Interviewer: The target is a DUF4447 family protein from Kiloniella: MTPAEFKTLRESLWLSQQDVADLANVQKRTVQYWESGNRPRGVPDDVSDLIKRLDALVEGTVLNVVEFITDCGEKPEKAVFLRYNSNEDLKKYKPHDHQALGSVKVHSAMVDRIRTALSRLDVETRITFMDPDKYEQWRLAEGFEDGEDTRAKWASQQVE

The starting minibinder is: MLSKYNSLLQIIVYFKDKDGDIIYAVFLFSADKPEKKTILAKTKKGKKAKFIYEDGKIIIEFE

Predicted starting complex, target first:
Amino acid sequence: MTPAEFKTLRESLWLSQQDVADLANVQKRTVQYWESGNRPRGVPDDVSDLIKRLDALVEGTVLNVVEFITDCGEKPEKAVFLRYNSNEDLKKYKPHDHQALGSVKVHSAMVDRIRTALSRLDVETRITFMDPDKYEQWRLAEGFEDGEDTRAKWASQQVE
Amino acid sequence: MLSKYNSLLQIIVYFKDKDGDIIYAVFLFSADKPEKKTILAKTKKGKKAKFIYEDGKIIIEFE
């Protein structure tokens, strides 16, 4: 993987150099060296494999959403996505997603790629942040248990 | 169980039925190919709908 290819994949996943440093357990300066092309070996194979795996997870999910929308017998009116403000918020509600993707930024980049793909299909997209304080206050006042259906109901109200 | 999915994305998809009423369904996606199945969904007005994979198409039936 060339320095330019590594930088391109990193940026396409919305990861800073510090984010990659954290994922790879190195210092930010080491990531800067990989992208400058001044290192004798360039980006290590294990780091290259890590970022390729993240890209593959994201792209596989995007393609599955696009296929679903294309295969719909009825054209969707719109699609709504939740995204998360922090790694803490993603871990709280979607711990498996954080474990698989490594960062809330990769999750948000995936949402953006889907938005772009659906725009080409003329499907309106709406994106709202999960707001844990407002969501939990509303959920408890209504007497709802936390779950995928409850979070979807809350998200639907945010974009009405 | 849906809670055991290795889903990476929740999406809420809105449709307009033949009467002009807005319905929605919640879908969970991952990098894995979805299985061909009937998916039960709720409408915004509390009606039930199902999504059926048939001959490379997705058909929506309102209950």

Designer: All structures and binding outcomes here are computed, not measured.

Interviewer: Binder Ile11, on strand one, packs against target Ala79 and Phe81; loop residue Asp32 hydrogen-bonds through its backbone to target Asn64. True or false: I11M/D32K weakens predicted binding.

Designer: False; it improves, making this the template, the design that later edits build on. Met11 also reaches target Val65 and Phe68, perhaps filling that hydrophobic patch better. Lys32 keeps the bond. Neither edit is tested alone.

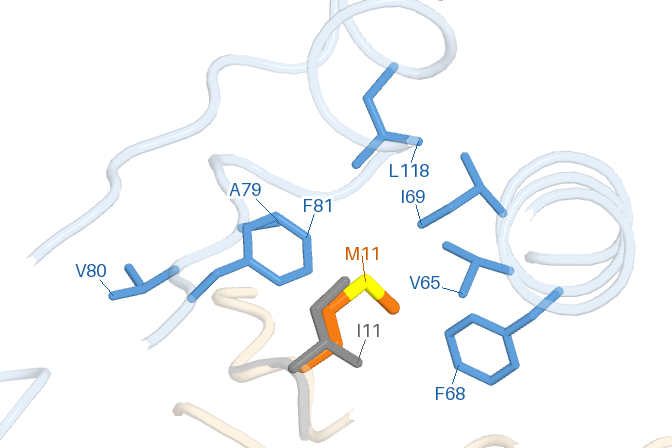
I11M amid target Val65, Phe68, Ala79 and Phe81, with old side chain gray, new orange and target blue. Each close-up shows one of several predicted models, with close polar atoms joined by dashes; the discussion ignores those that don't recur across predictions.

Interviewer: Binder Val13 touches target Pro76, and Gly56 grazes target Asp71. Does V13M/G56T gain or lose affinity?

Designer: Neither, as modelled; the template stays. Met13 adds target Phe68, Ile69 and Ala79, but binder Met11 loses Phe68, suggesting an even trade.

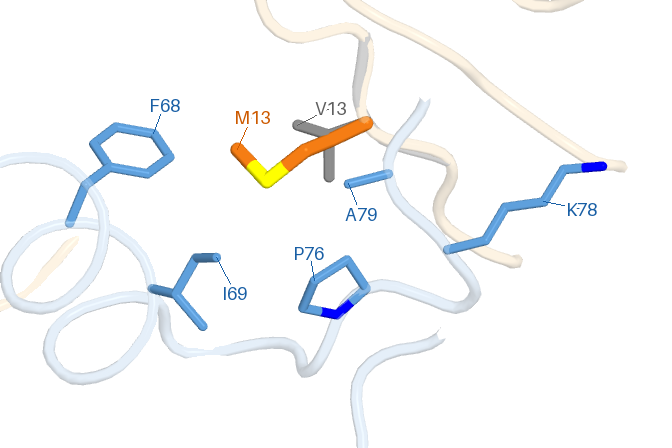
V13M near target Phe68, Ile69, Pro76 and Ala79.

Interviewer: Binder Phe15 rests on target Cys72 and Pro76; Tyr53 brushes target Asp71. Is F15R/Y53R an upgrade or a downgrade?

Designer: A predicted downgrade, with no reliable binding pose. Charged arginine may suit Phe15's nonpolar site poorly.

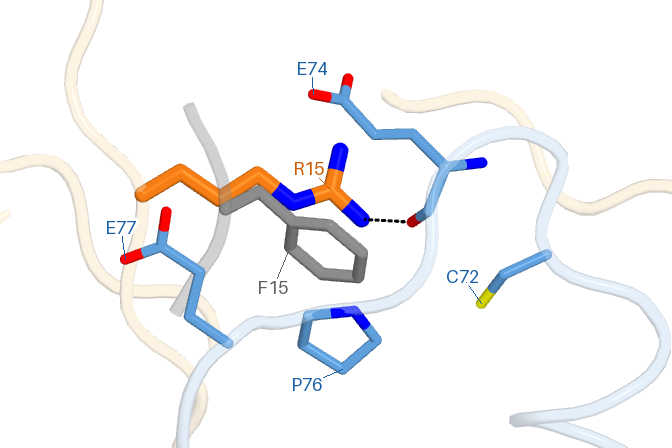
F15R near target Cys72 and Pro76.

Interviewer: Binder Tyr14 pairs with the target's strand and hydrogen-bonds to its Ser156. Ala31 touches target Leu57 and Gly60, its backbone bonding to Thr61 and Asn64; Pro34 has no steady contact. Would Y14F/A31S/P34G lose grip?

Designer: No, the predicted grip tightens, so all three carry forward. Phe14 keeps the pairing and packs against Ser156. Ser31 loses those backbone bonds, but Gly34 gains one to Asn64, perhaps through added loop flexibility.

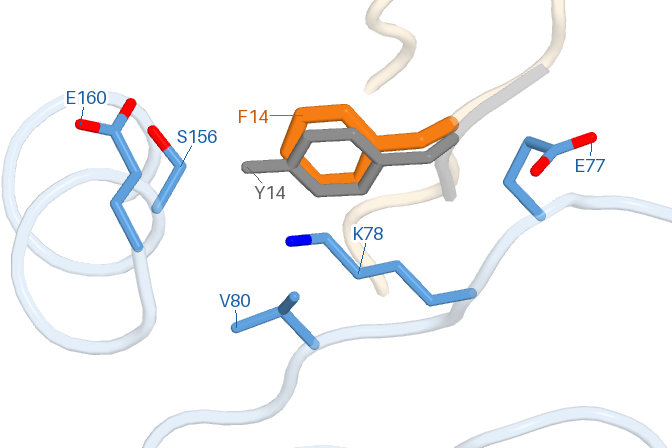
Y14F beside target Lys78, Val80 and Ser156.

Interviewer: Binder Lys32's backbone bonds to target Asn64, and Phe51 skims target Phe68. K32R/F51G would impair recognition. True?

Designer: True, in the prediction. Arg32 keeps the bond, while Gly51 has no steady contact. Removing the ring may loosen the binder's own packing.

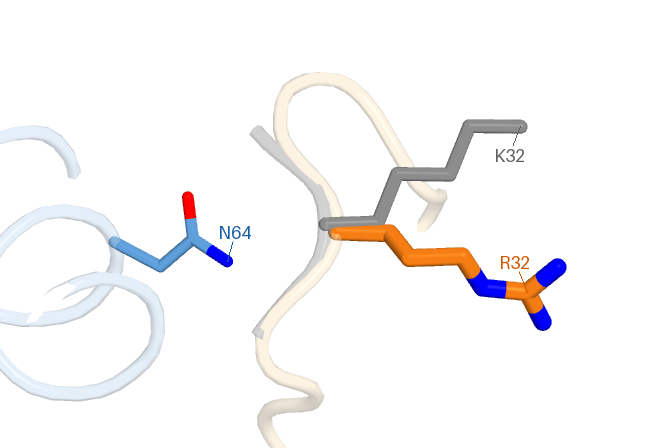
K32R beside target Asn64.

Interviewer: Binder Leu8 contacts target Leu57 and Leu101; Leu28, on strand two, contacts target Glu148. Does L8F/L28D reduce affinity?

Designer: Yes, computed affinity falls. Phe8 touches more residues, but Asp28 puts negative charge beside Glu148, and repulsion may outweigh the added packing.

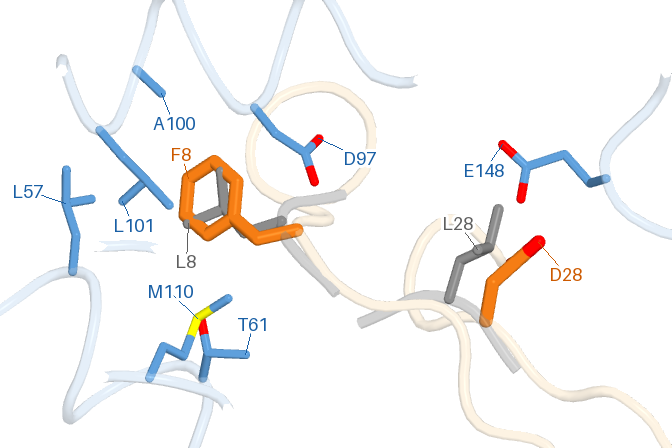
L8F and L28D with target Leu57, Leu101, Met110 and Glu148.

Interviewer: Binder Gln10 hydrogen-bonds to target Glu148, Ser31 touches target Leu57 and Gly60, and Phe51 grazes target Phe68. True or false: Q10E/S31G/F51A binds less well.

Designer: True, as modelled. Glu10 replaces hydrogen bonds with like charge, a plausible cost, though the two smaller residues also shed contact.

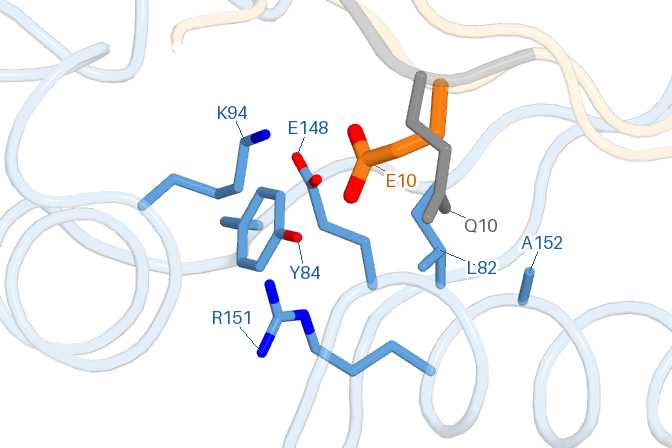
Q10E near target Glu148 and Ala152.

Interviewer: Binder Leu40, on strand three, brushes target Asp149; Ile59 makes no lasting contact. Does L40I/I59K gain or lose affinity?

Designer: It gains predicted affinity and becomes the template. Neither new residue steadily touches the target. Binder Tyr5 picks up target His96, and Leu8 target Met110, so the effect may be indirect.

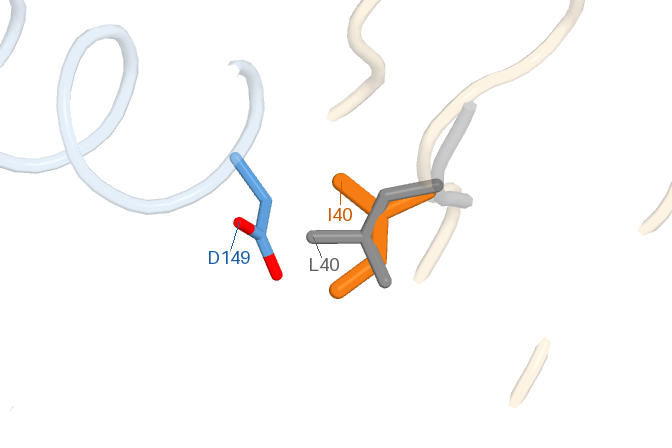
L40I near target Asp149.

Interviewer: Binder Leu9 nestles among target Thr61, Phe81, Met110 and Ile114; Phe15 covers target Cys72 and Glu74 through Pro76. L9V/F15V: upgrade or downgrade?

Designer: A large predicted downgrade. Val9 loses Met110, and Val15 retains only Pro76. Valine is probably too short for one or both sites.

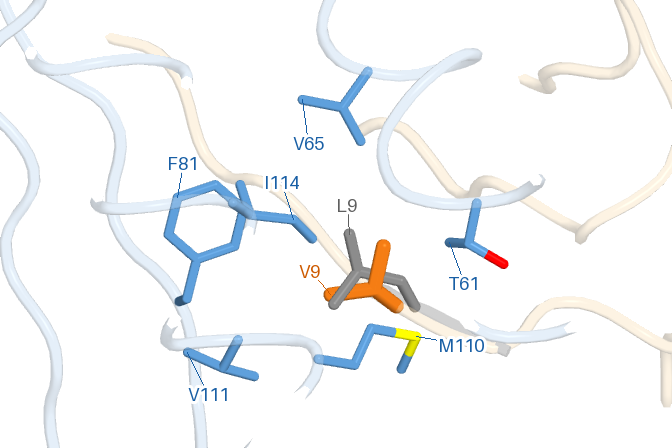
L9V among target Thr61, Phe81, Met110 and Ile114.

Interviewer: Binder Tyr5, in a loop, touches target His96, and Lys16 lies against target Glu77. Would Y5L/K16Y lose grip?

Designer: Yes, the modelled grip loosens sharply, and no dependable pose emerges. Losing positive charge near Glu77 could contribute, but either edit may be responsible.

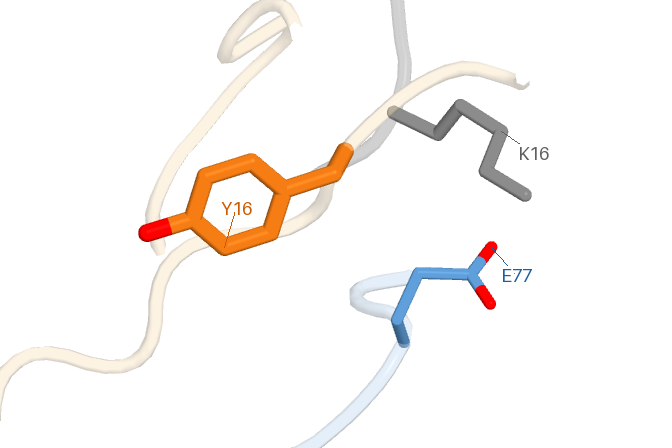
K16Y, overlaid on the earlier design's pose, beside target Glu77.

Interviewer: Binder Ser30's backbone bonds to target Asn64. S30Q would impair recognition. True?

Designer: True; predicted recognition suffers greatly. The bond survives while contacts shuffle elsewhere, leaving no clear explanation. Perhaps this loop position needs a small residue.

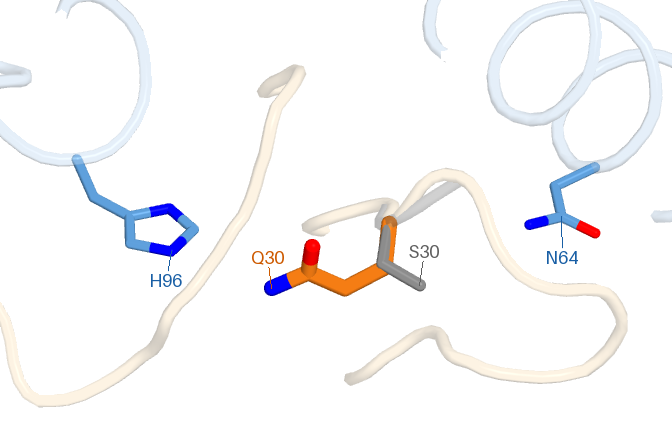
S30Q with target Asn64 and His96.

Interviewer: Binder Asn6 has no steady contact, Val26 packs against target Ala152, and Phe27 against target Phe68. Does N6G/V26A/F27Q reduce affinity?

Designer: Yes, steeply in the prediction, leaving no trustworthy pose. Stripping hydrophobic surface from strand two is a likely cause.

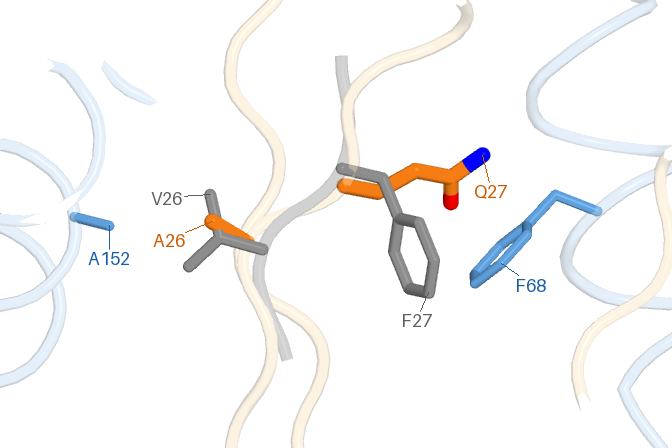
F27Q and V26A with target Phe68 and Ala152.

Interviewer: Binder Lys32 has its backbone bond to target Asn64, and Lys57 grazes target Asp71. True or false: K32Q/K57I binds less well.

Designer: False; predicted binding is about equal, and the template stands. Gln32 keeps the bond and Ile57 only skims target Asp71 and Gly73, so neither lysine seems essential.

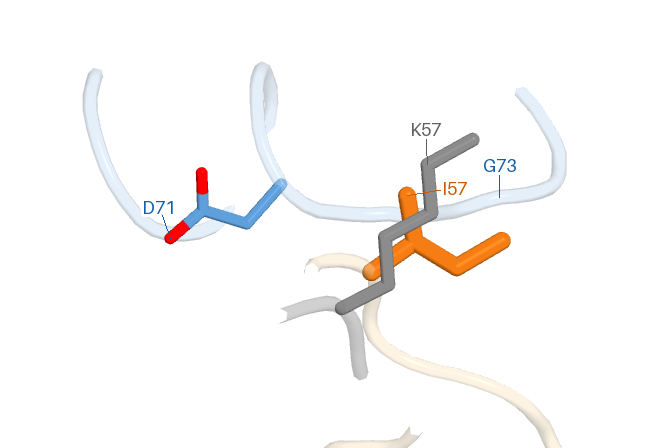
K57I near target Asp71 and Gly73.

Interviewer: Binder Tyr5 touches target His96, and Phe51 now packs against target Phe68. Does Y5A/F51W gain or lose affinity?

Designer: It loses much of its predicted affinity. Ala5 still touches His96, while Trp51 hardly reaches Phe68. The larger ring may fit badly, though the edits aren't separated.

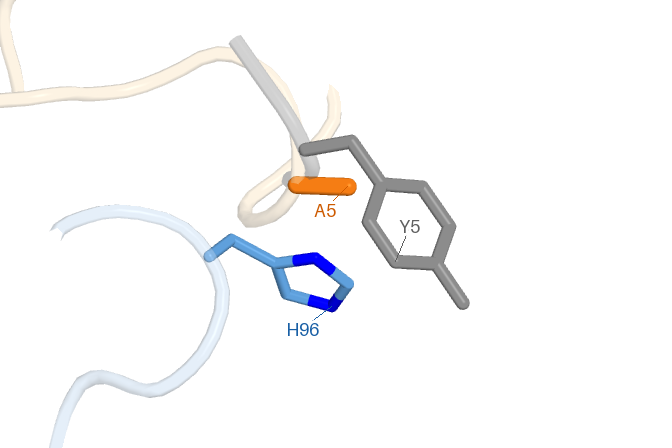
Y5A beside target His96.

Interviewer: Binder Lys36, on strand three, leans on target Phe68. K36Y: upgrade or downgrade?

Designer: A predicted upgrade, and the new template. Tyr36 keeps that contact, and an aromatic ring probably suits Phe68 better than lysine does. Nearby, binder Glu35 gains a backbone bond to target Asn64.

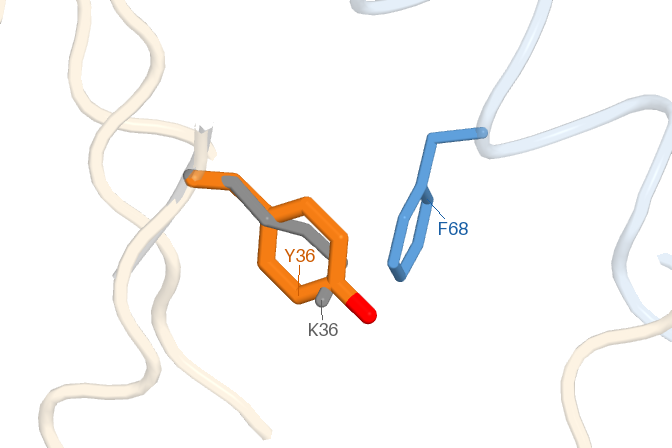
K36Y beside target Phe68.

Interviewer: Binder Phe27 also meets target Phe68; Ile60 has no regular partner. Would F27V/I60L lose grip?

Designer: Yes, the computed grip loosens. Val27 still touches Phe68, presumably covering less of it, and Leu60 gains no steady contact.

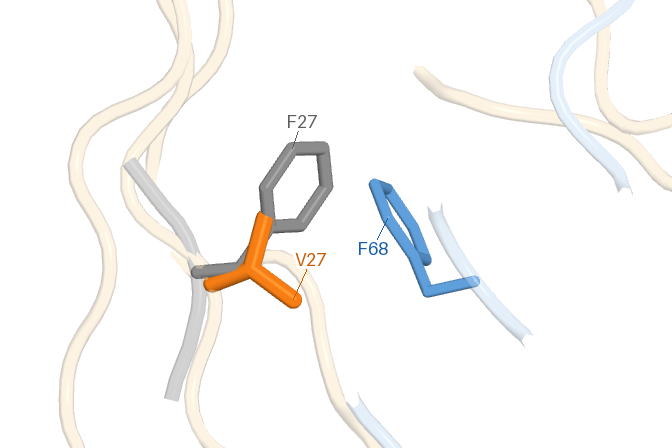
F27V beside target Phe68.

Interviewer: Binder Leu28 packs against target Glu148, while Tyr5 and Ile60 currently lack steady contacts. Y5L/L28D/I60L would impair recognition. True?

Designer: True, as predicted. Asp28 again faces Glu148, and binder Gln10 loses its bond to that residue's backbone. Repulsion fits both Asp28 variants, though neither isolates it.

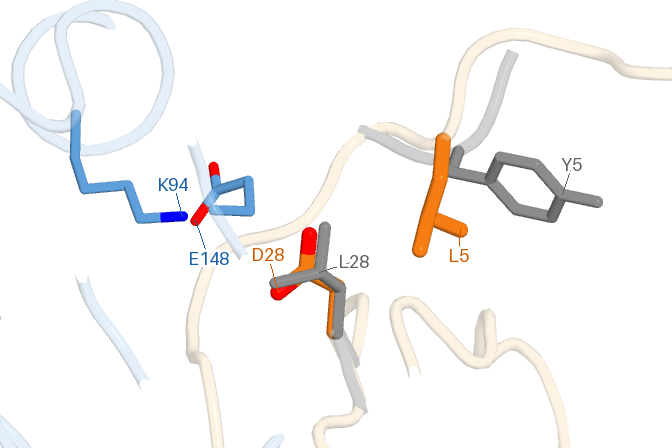
L28D and Y5L with target Lys94 and Glu148.

Interviewer: Binder Asp21, on strand two, has no stable target contact. Does D21E reduce affinity?

Designer: No, predicted affinity holds about level, and the template remains. Glu21 keeps the charge and likewise stays off the interface.

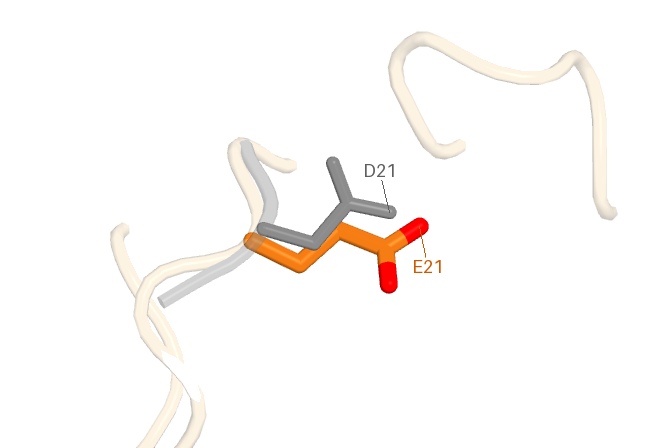
D21E, with no target residue close enough to draw.

Interviewer: Which design is best overall?

Designer: The one carrying I11M/Y14F/A31S/D32K/P34G/K36Y/L40I/I59K, predicted with a confident interface to bind far better than the start: MLSKYNSLLQMIVFFKDKDGDIIYAVFLFSSKKGEYKTIIAKTKKGKKAKFIYEDGKIKIEFE

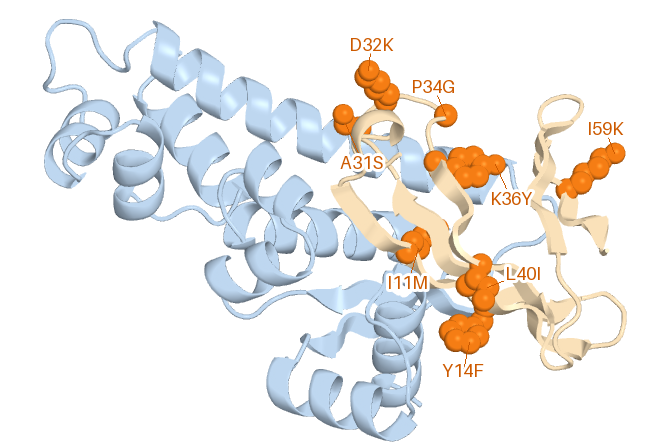
The final complex, target pale blue and binder pale orange, with changed side chains as orange spheres.

Interviewer: What does this target want from a binder?

Designer: The predictions favor a strand whose positions 12 and 14 pair with target Glu77, Lys78 and Val80. Along it they favor hydrophobic side chains of ample size: Leu9 and Met11 around target Phe81, and Phe15 over target Pro76. Aromatic binder residues 27, 29 and 36 gather around target Phe68, with Ile58 alongside. The intervening binder loop offers backbone bonds to target Asn64, preferably with serine at 30 and perhaps glycine at 34.

Near target Glu148, they favor neutral binder residues: glutamine at 10 for hydrogen bonding, leucine at 28 for packing. They disfavor acids there, glutamine at 30, smaller residues at 9, 15 and 27, and replacing binder Phe51, although most of those lessons come from combined edits.